A lysine on a helix of the target, a PadR N-terminal domain-containing transcription regulator, draws hydrogen bonds from two neighbouring residues of the starting nanobody while a third residue rests against it. All structures and binding effects here are computed, not measured, and may be mistaken.

Target sequence: MTEAGPLHDLTAFQRDLLVVTAKNDGAKGLRLKAELEDLYGEEVNHGRLYPNLDTLVQKGLISKSERDKRTNEYRVTARGRRELSHHIRWLIAADDEVEA

Starting nanobody: QVKLEESGGGLVQAGRSLRLSCAASEHISSNYVLGWFRQAPGKERESVAVIIGNGGFTSYADSVKGRFTISRDNAKKTLYLQMNSLKPEDTAVYYCAALDLFRRLRPSWGQGTQVTVSS

Modelled complex:
């Protein structure tokens, strides 16, 4: 139960953002924004994007590093990779277990 | 729903290699997770390897790490599992699966392909 990990506390947007970051390891916020906009078919403004990136950083699931003075890169941490992998395996495998 | 069809299974000697293929009926977007699962007789189906998007994220079961490689070829709409250094305990029916990670619908599964590893 306590090992369920931090993904259960994430909003749907935060979970989507974590996946998008995993798909685009090392990407700038603008790239992540564009990926989410493609996914949702609507705009994702800065006021929604960056606080949620900060939440993922605070939870230790992604890291933020400075590419230059105006730009940050985001990567999934070792912990984030473990938690995401467990979640994905569970989602697919639970198709059998949950239905039972 | 996308339809999946596995191929490449068979009987092989321990220590040898085999490559499984999973053909998709249509292009699978980068929003999907694709994976290989296996089920041995009398055992629960278990995750072998998963891949997200075009290969930016992969993950392997501990029992196959370093021996198996998951990959995809978007032009051929095909998912692969390269299985090296096969062991008798790798004997199972292997299934490919696809799940839209953002919509959380039920996964699509292939029919399975038998891999039997003899000592």
């Amino acid at each position: 139960m306590t090992e369920a990990g931090p993904l259960h506390d994430l909003t749907a947007f935060q979970r989507d953002l974590l996946v998008v970051t995993a798909k685009n390891d090392g990407a700038k916020g603008l790239r992540l924004k564009a990926e989410l906009e493609d996914l949702y078919g609507e705009e994702v403004n800065h006021g929604r994007l960056y606080p949620n990136l900060d939440t993922l950083v605070q939870k230790g699931l992604i890291s933020k590093s400075e590419r230059d003075k105006r730009t940050n890169e985001y990567r999934v941490t070792a912990r984030g990779r473990r938690e995401l992998s467990h979640h994905i395996r569970w989602l697919i495998a639970a198709d059998d277990e949950v239905e039972a | 729903q996308v339809k999946l069809e596995e191929s490449g299974g068979g009987l092989v000697q321990a220590g040898r290699s085999l490559r499984l293929s999973c053909a998709a009926s249509e292009h699978i977007s980068s929003n999907y997770v694709l994976g290989w699962f296996r089920q041995a007789p009398g055992k629960e189906r278990e995750s072998v390897a998963v891949i997200i998007g075009n290969g930016g994220f992969t993950s392997y079961a501990d029992s196959v790490k370093g021996r198996f490689t998951i990959s995809r070829d978007n032009a051929k709409k095909t998912l692969y599992l390269q299985m090296n250094s096969l062991k008798p305990e790798d004997t199972a029916v292997y299934y490919c699966a696809a799940l839209d990670l953002f919509r959380r619908l039920r996964p699509s599964w292939g029919q399975g392909t038998q891999v039997t590893v003899s000592s």

Numbering is sequential along each chain, not by an antibody scheme. The lysine, target Lys23, lies beside a largely helical surface that includes Val19, Ile88 and Ile92. Every mutation is made in the nanobody, on the best design so far, called the template.

## Mutant 1

Gly56 to Ala is predicted to be equivalent to the template. This CDR2 glycine only grazes target Ala22 and Lys23, whereas alanine rests against the lysine. The added methyl brings no evident benefit and is not kept.

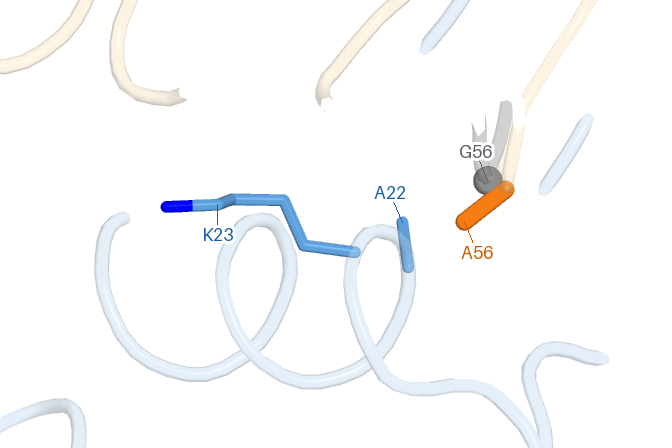
Gly56 to Ala near target Ala22 and Lys23, with the old side chain gray, the new one orange and target residues blue. In every panel, a dashed line is a polar contact in that particular model; a bond that most other predictions lack is treated as absent in the text.

## Mutant 2

For Ser30 to Val, Val33 to Tyr and Arg106 to Tyr, the computed call is far worse. In the template, these positions respectively hydrogen-bond to target Lys23, contact target Ile88 and Ile92, and form salt bridges with target Asp95 and Glu99. The mutant cannot be placed reliably, so lost polar bonds and crowding by Tyr33 are only possible causes.

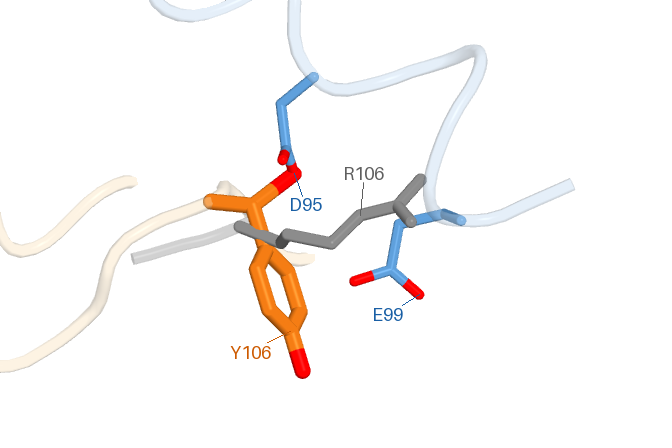
Arg106 to Tyr, with target Asp95 and Glu99.

## Mutant 3

After Thr58 to Asp, Phe102 to Glu and Arg106 to Lys, predicted affinity is much lower. Phe102 in CDR3 covers target Asp16, Val19, Val20 and Leu39; glutamate reaches only the last, and its charge probably suits neither the nonpolar patch nor the aspartate. Position 58 also loses its backbone hydrogen bond to target Arg81, and Lys106 touches target Asp95 without the former salt bridges, so the cost cannot be assigned to one mutation.

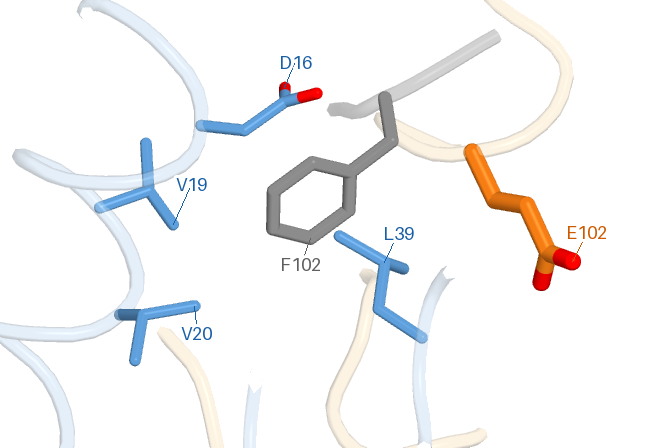
Phe102 to Glu, with target Asp16, Val19, Val20 and Leu39.

## Mutant 4

Against the template, Val50 to Arg, Ser59 to Thr and Arg106 to Leu give far weaker predicted binding. Beforehand, Val50 just reaches target Ile88, Ser59 hydrogen-bonds to target Ser85 and Arg89, and Arg106 makes its salt bridges. No dependable bound structure emerges, although a long cationic side chain is plausibly a poor fit beside target Ile88.

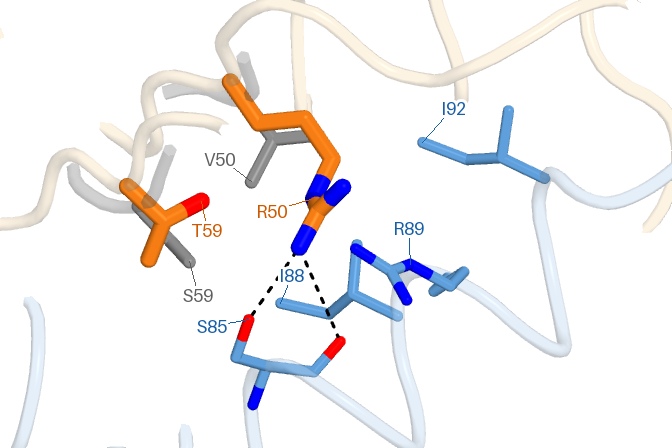
Val50 to Arg and Ser59 to Thr, with target Ser85, Ile88, Arg89 and Ile92.

## Mutant 5

The prediction for Phe57 to His, Phe102 to Trp and Arg104 to Glu is worse. His57 gains a hydrogen bond to the backbone of target Ala22 but gives up target Leu84, while Trp102 loses target Val20. Position 104 has no lasting contact either way. Hydrogen bonds from Ser30 to target Lys23 and from Thr58 to target Arg81 also disappear, suggesting that the new rings shift how the loops sit.

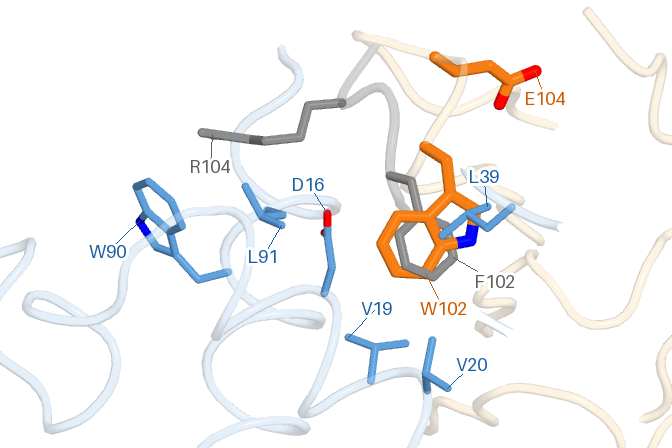
Phe102 to Trp and Arg104 to Glu, with target residues including Asp16, Val19, Val20 and Leu39.

## Mutant 6

After Val33 to Ala, predicted affinity is higher, and this mutant replaces the starting design as the template. The CDR1 valine lies against target Ile88 and Ile92, while alanine scarcely reaches the former, and binder Ile52 leaves target Lys23. These losses do not explain the gain; a smaller side chain may let the target helix settle more comfortably.

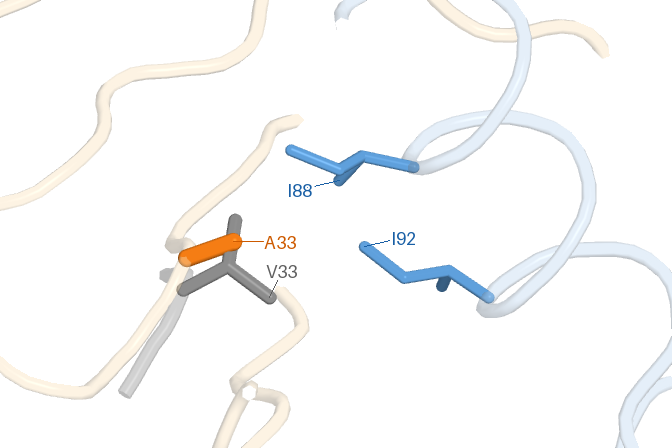
Val33 to Ala, with target Ile88 and Ile92.

## Mutant 7

Relative to the template, Leu101 to Met with Arg103 to Leu is modelled as weaker. Met101 adds target Lys23 to the position's contacts with target Val19 and Ile88, and Leu103 reaches target Leu91 where arginine had no stable partner. However, Ser30 loses both hydrogen bonds to target Lys23, and Ile52 leaves target Ile88. These losses may outweigh the added CDR3 packing.

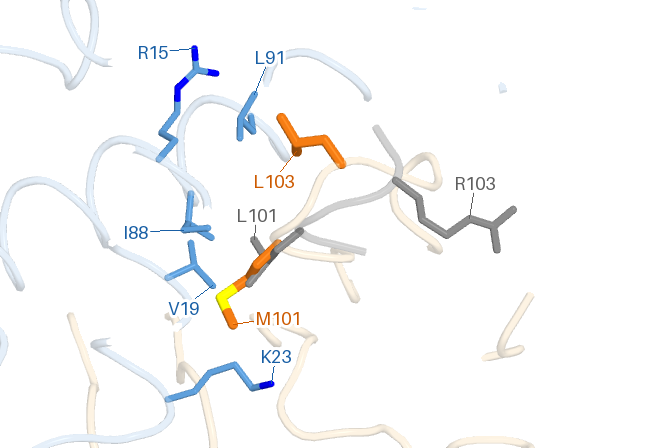
Leu101 to Met and Arg103 to Leu, with target Arg15, Val19, Lys23, Ile88 and Leu91.

## Mutant 8

For Ile52 to Leu, Gly56 to Ala and Leu99 to Val, the computed call is better, and all three enter the template. Position 52 moves from target Ile88 to target Ala22 and Lys23. Ala56 also meets that lysine, and binder Asn54 gains a hydrogen bond to its backbone. Val99 retains target Leu91 and Ile92, binder Ala33 and Val50 close onto target Ile88, and Phe57 releases target Ala22.

CDR2 seems to enclose the lysine more fully. No single mutation can be credited, and Ala56 alone was neutral in the starting design.

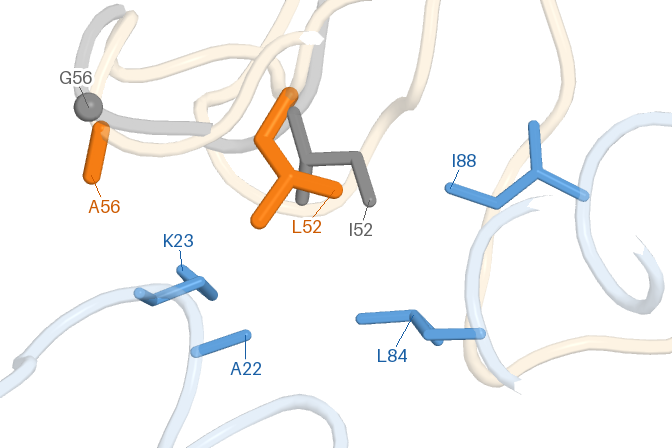
Ile52 to Leu and Gly56 to Ala, with target Ala22, Lys23, Leu84 and Ile88.

## Mutant 9

After Asp100 to His and Leu101 to Met, predicted affinity is higher, and both are carried forward. Leu101 touches only target Val19, but the flexible methionine spans target Val19, Ile88 and Leu91; binder Phe57 also gains target Ile88. Neither residue at position 100 makes a lasting contact. Wider nonpolar coverage may help, but Met101 also appears in mutant 7, so any benefit likely depends on context, including the Ser30 hydrogen bonds preserved here.

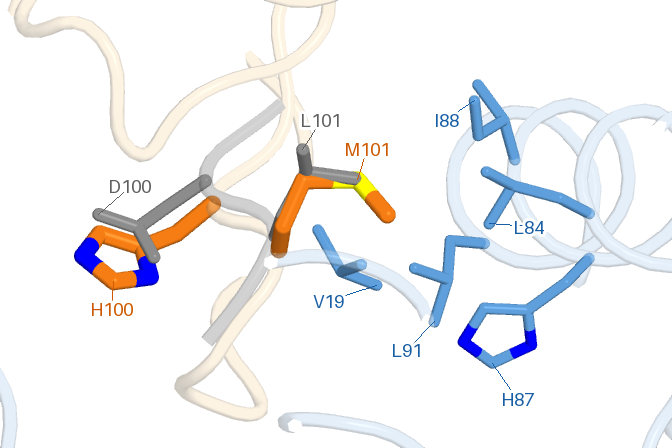
Leu101 to Met and Asp100 to His, with target Val19, Leu84, His87, Ile88 and Leu91.

## Mutant 10

Compared with the template, Arg103 to Glu is predicted to be equivalent. Neither side chain engages the target consistently, which probably explains why this CDR3 position tolerates charge reversal. Arginine stays.

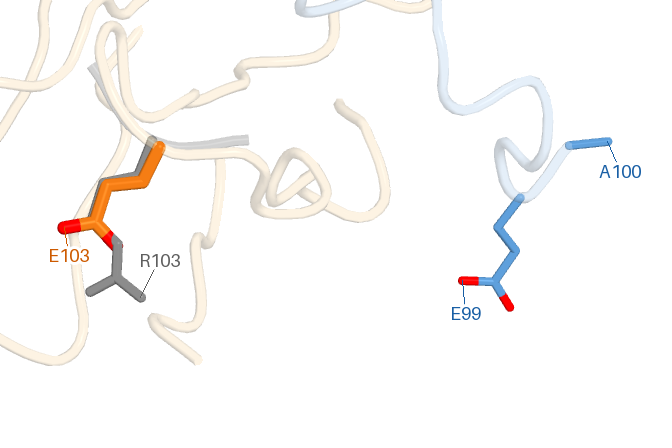
Arg103 to Glu, with target Glu99 and Ala100.

## Mutant 11

The prediction for Leu105 to Val is no real difference. This CDR3 residue has no persistent target contact before or after shortening, and the template is unchanged.

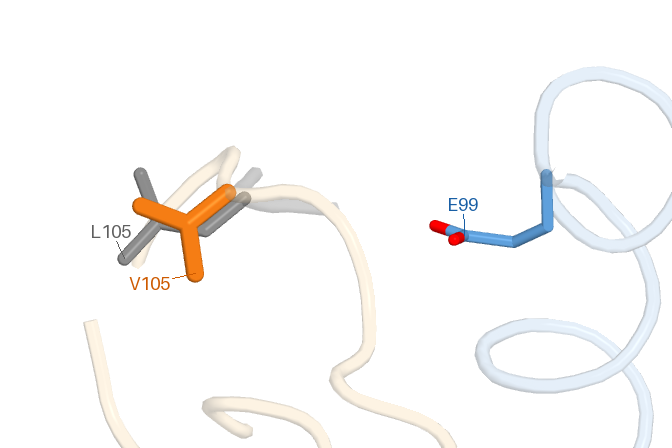
Leu105 to Val, with target Glu99.

## Mutant 12

After Phe57 to Trp, Ser59 to Asn and Arg103 to Gln, modelled affinity is lower. Trp57 keeps target Arg81, Leu84, Ser85 and Ile88 and adds Ala22. Asn59 still hydrogen-bonds to target Ser85 and Arg89, and position 103 remains unengaged. These contacts do not explain the decline, though Met101 loses target Leu91, perhaps because the bulkier CDR2 residues displace the nanobody.

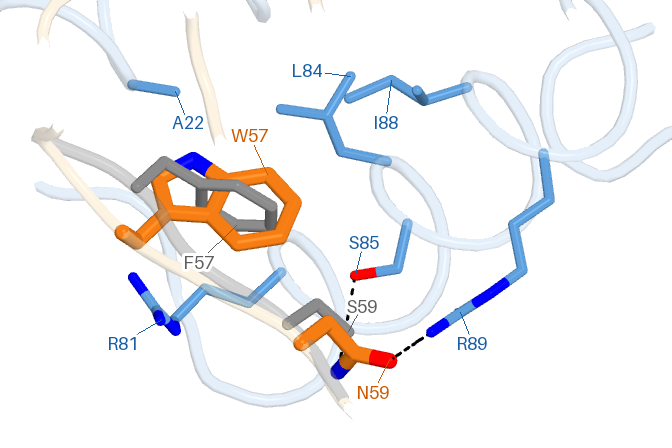
Phe57 to Trp and Ser59 to Asn, with target Ala22, Arg81, Leu84, Ser85, Ile88 and Arg89.

## Mutant 13

Val50 to Leu with Arg106 to Val is computed to be about equivalent to the template, and neither is kept. Leu50 holds target Ile88 while exchanging target Arg89 for Ser85. Arg106 no longer has stable salt bridges in this template, so a valine that merely brushes target Asp95 presumably sacrifices little.

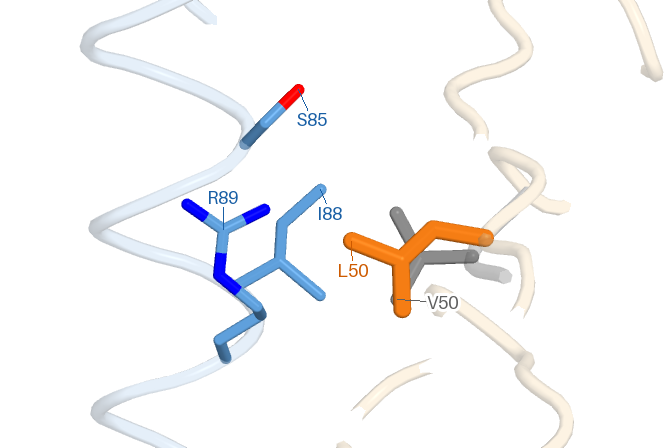
Val50 to Leu, with target Ser85, Ile88 and Arg89.

## Mutant 14

For Asn54 to Lys and Phe57 to Thr, the computed call is far worse. Lys54 loses the asparagine's hold on target Lys23 and approaches target Arg31, where repulsion is likely. Thr57 touches target Arg81 and hydrogen-bonds to the backbone of target Ala22, but leaves target Leu84, Ser85 and Ile88. Binder Ser30 and Thr58 lose backbone hydrogen bonds too. Either mutation could contribute.

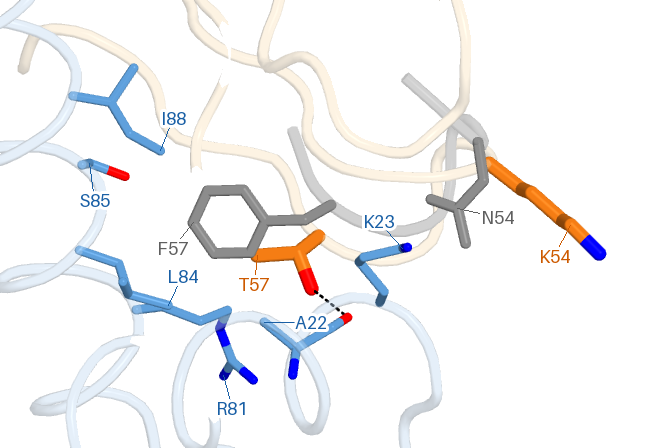
Phe57 to Thr and Asn54 to Lys, with target Ala22, Lys23, Arg81, Leu84, Ser85 and Ile88.

## Mutant 15

After Leu105 to Thr, expected affinity is about the same. Like leucine and valine, the polar threonine finds no regular partner on the target, consistent with a position outside the interface. Leucine is retained.

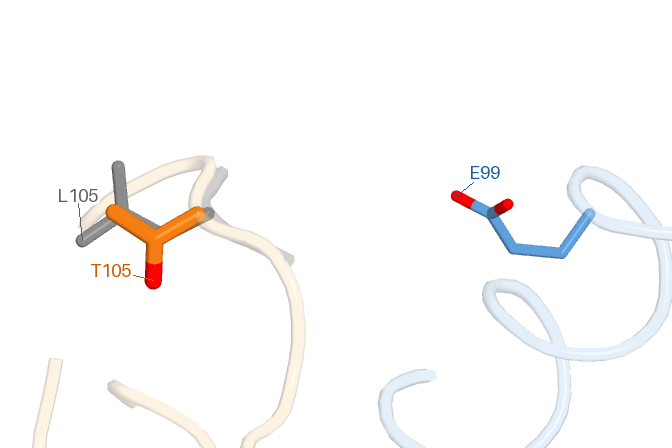
Leu105 to Thr, with target Glu99.

## Mutant 16

Against the template, Phe57 to Ala, Phe102 to Trp and Arg103 to Lys give far weaker predicted binding. The bound arrangement is too uncertain to assign new contacts. Removing the ring over target Leu84 and Ile88 while enlarging the one over target Val19 and Val20 plausibly disturbs two hydrophobic anchors. The conservative change at unengaged position 103 is a less likely cause.

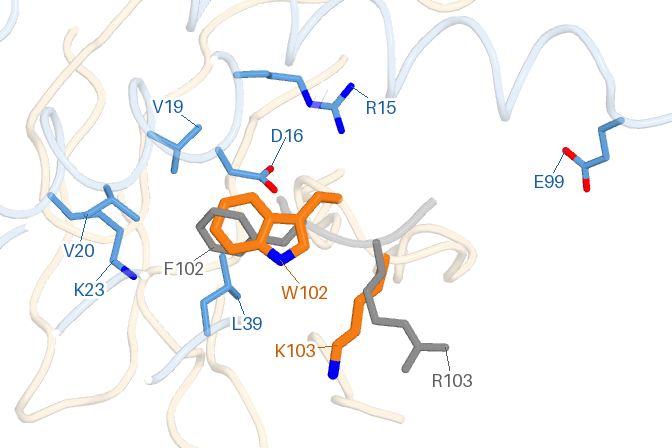
Phe102 to Trp and Arg103 to Lys, with target residues including Asp16, Val19, Val20 and Leu39.

## Final design and target preferences

Mutant 9 is the best design overall and is predicted to be far better than the start. It carries Val33 to Ala, Ile52 to Leu, Gly56 to Ala, Leu99 to Val, Asp100 to His and Leu101 to Met.

Final sequence: QVKLEESGGGLVQAGRSLRLSCAASEHISSNYALGWFRQAPGKERESVAVILGNGAFTSYADSVKGRFTISRDNAKKTLYLQMNSLKPEDTAVYYCAAVHMFRRLRPSWGQGTQVTVSS

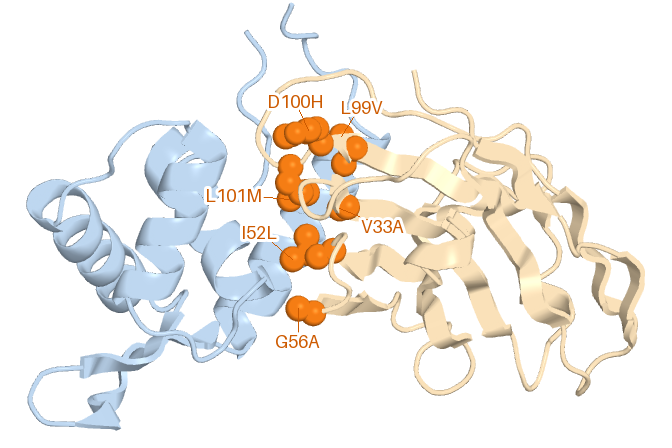
The final complex, with the target pale blue, the nanobody pale orange and side chains that differ from the start as orange spheres.

The predictions favor nonpolar coverage of target Ile88, Leu91 and Ile92, provided by a small residue at binder position 33, aliphatic side chains at 50, 99 and 101, and framework Phe37 and Trp109. They also favor phenylalanine at binder position 57, over target Leu84, and at 102, over target Val19 and Val20. Every mutant replacing either ring fares worse, though always with other mutations present.

Around this core, the favored design surrounds target Lys23 with hydrogen bonds from Ser30, Asn31 and Asn54 and packing from Leu52 and Ala56. Binder Thr58 and Ser59 supply hydrogen bonds to target Arg81, Ser85 and Arg89. Binder positions 103 and 105 tolerate the single mutations tried. On the less certain evidence of combined mutations, the predictions argue against bulk at binder position 33, positive charge at 50 or 54, negative charge at 102, and extra packing that costs the hydrogen bonds to target Lys23.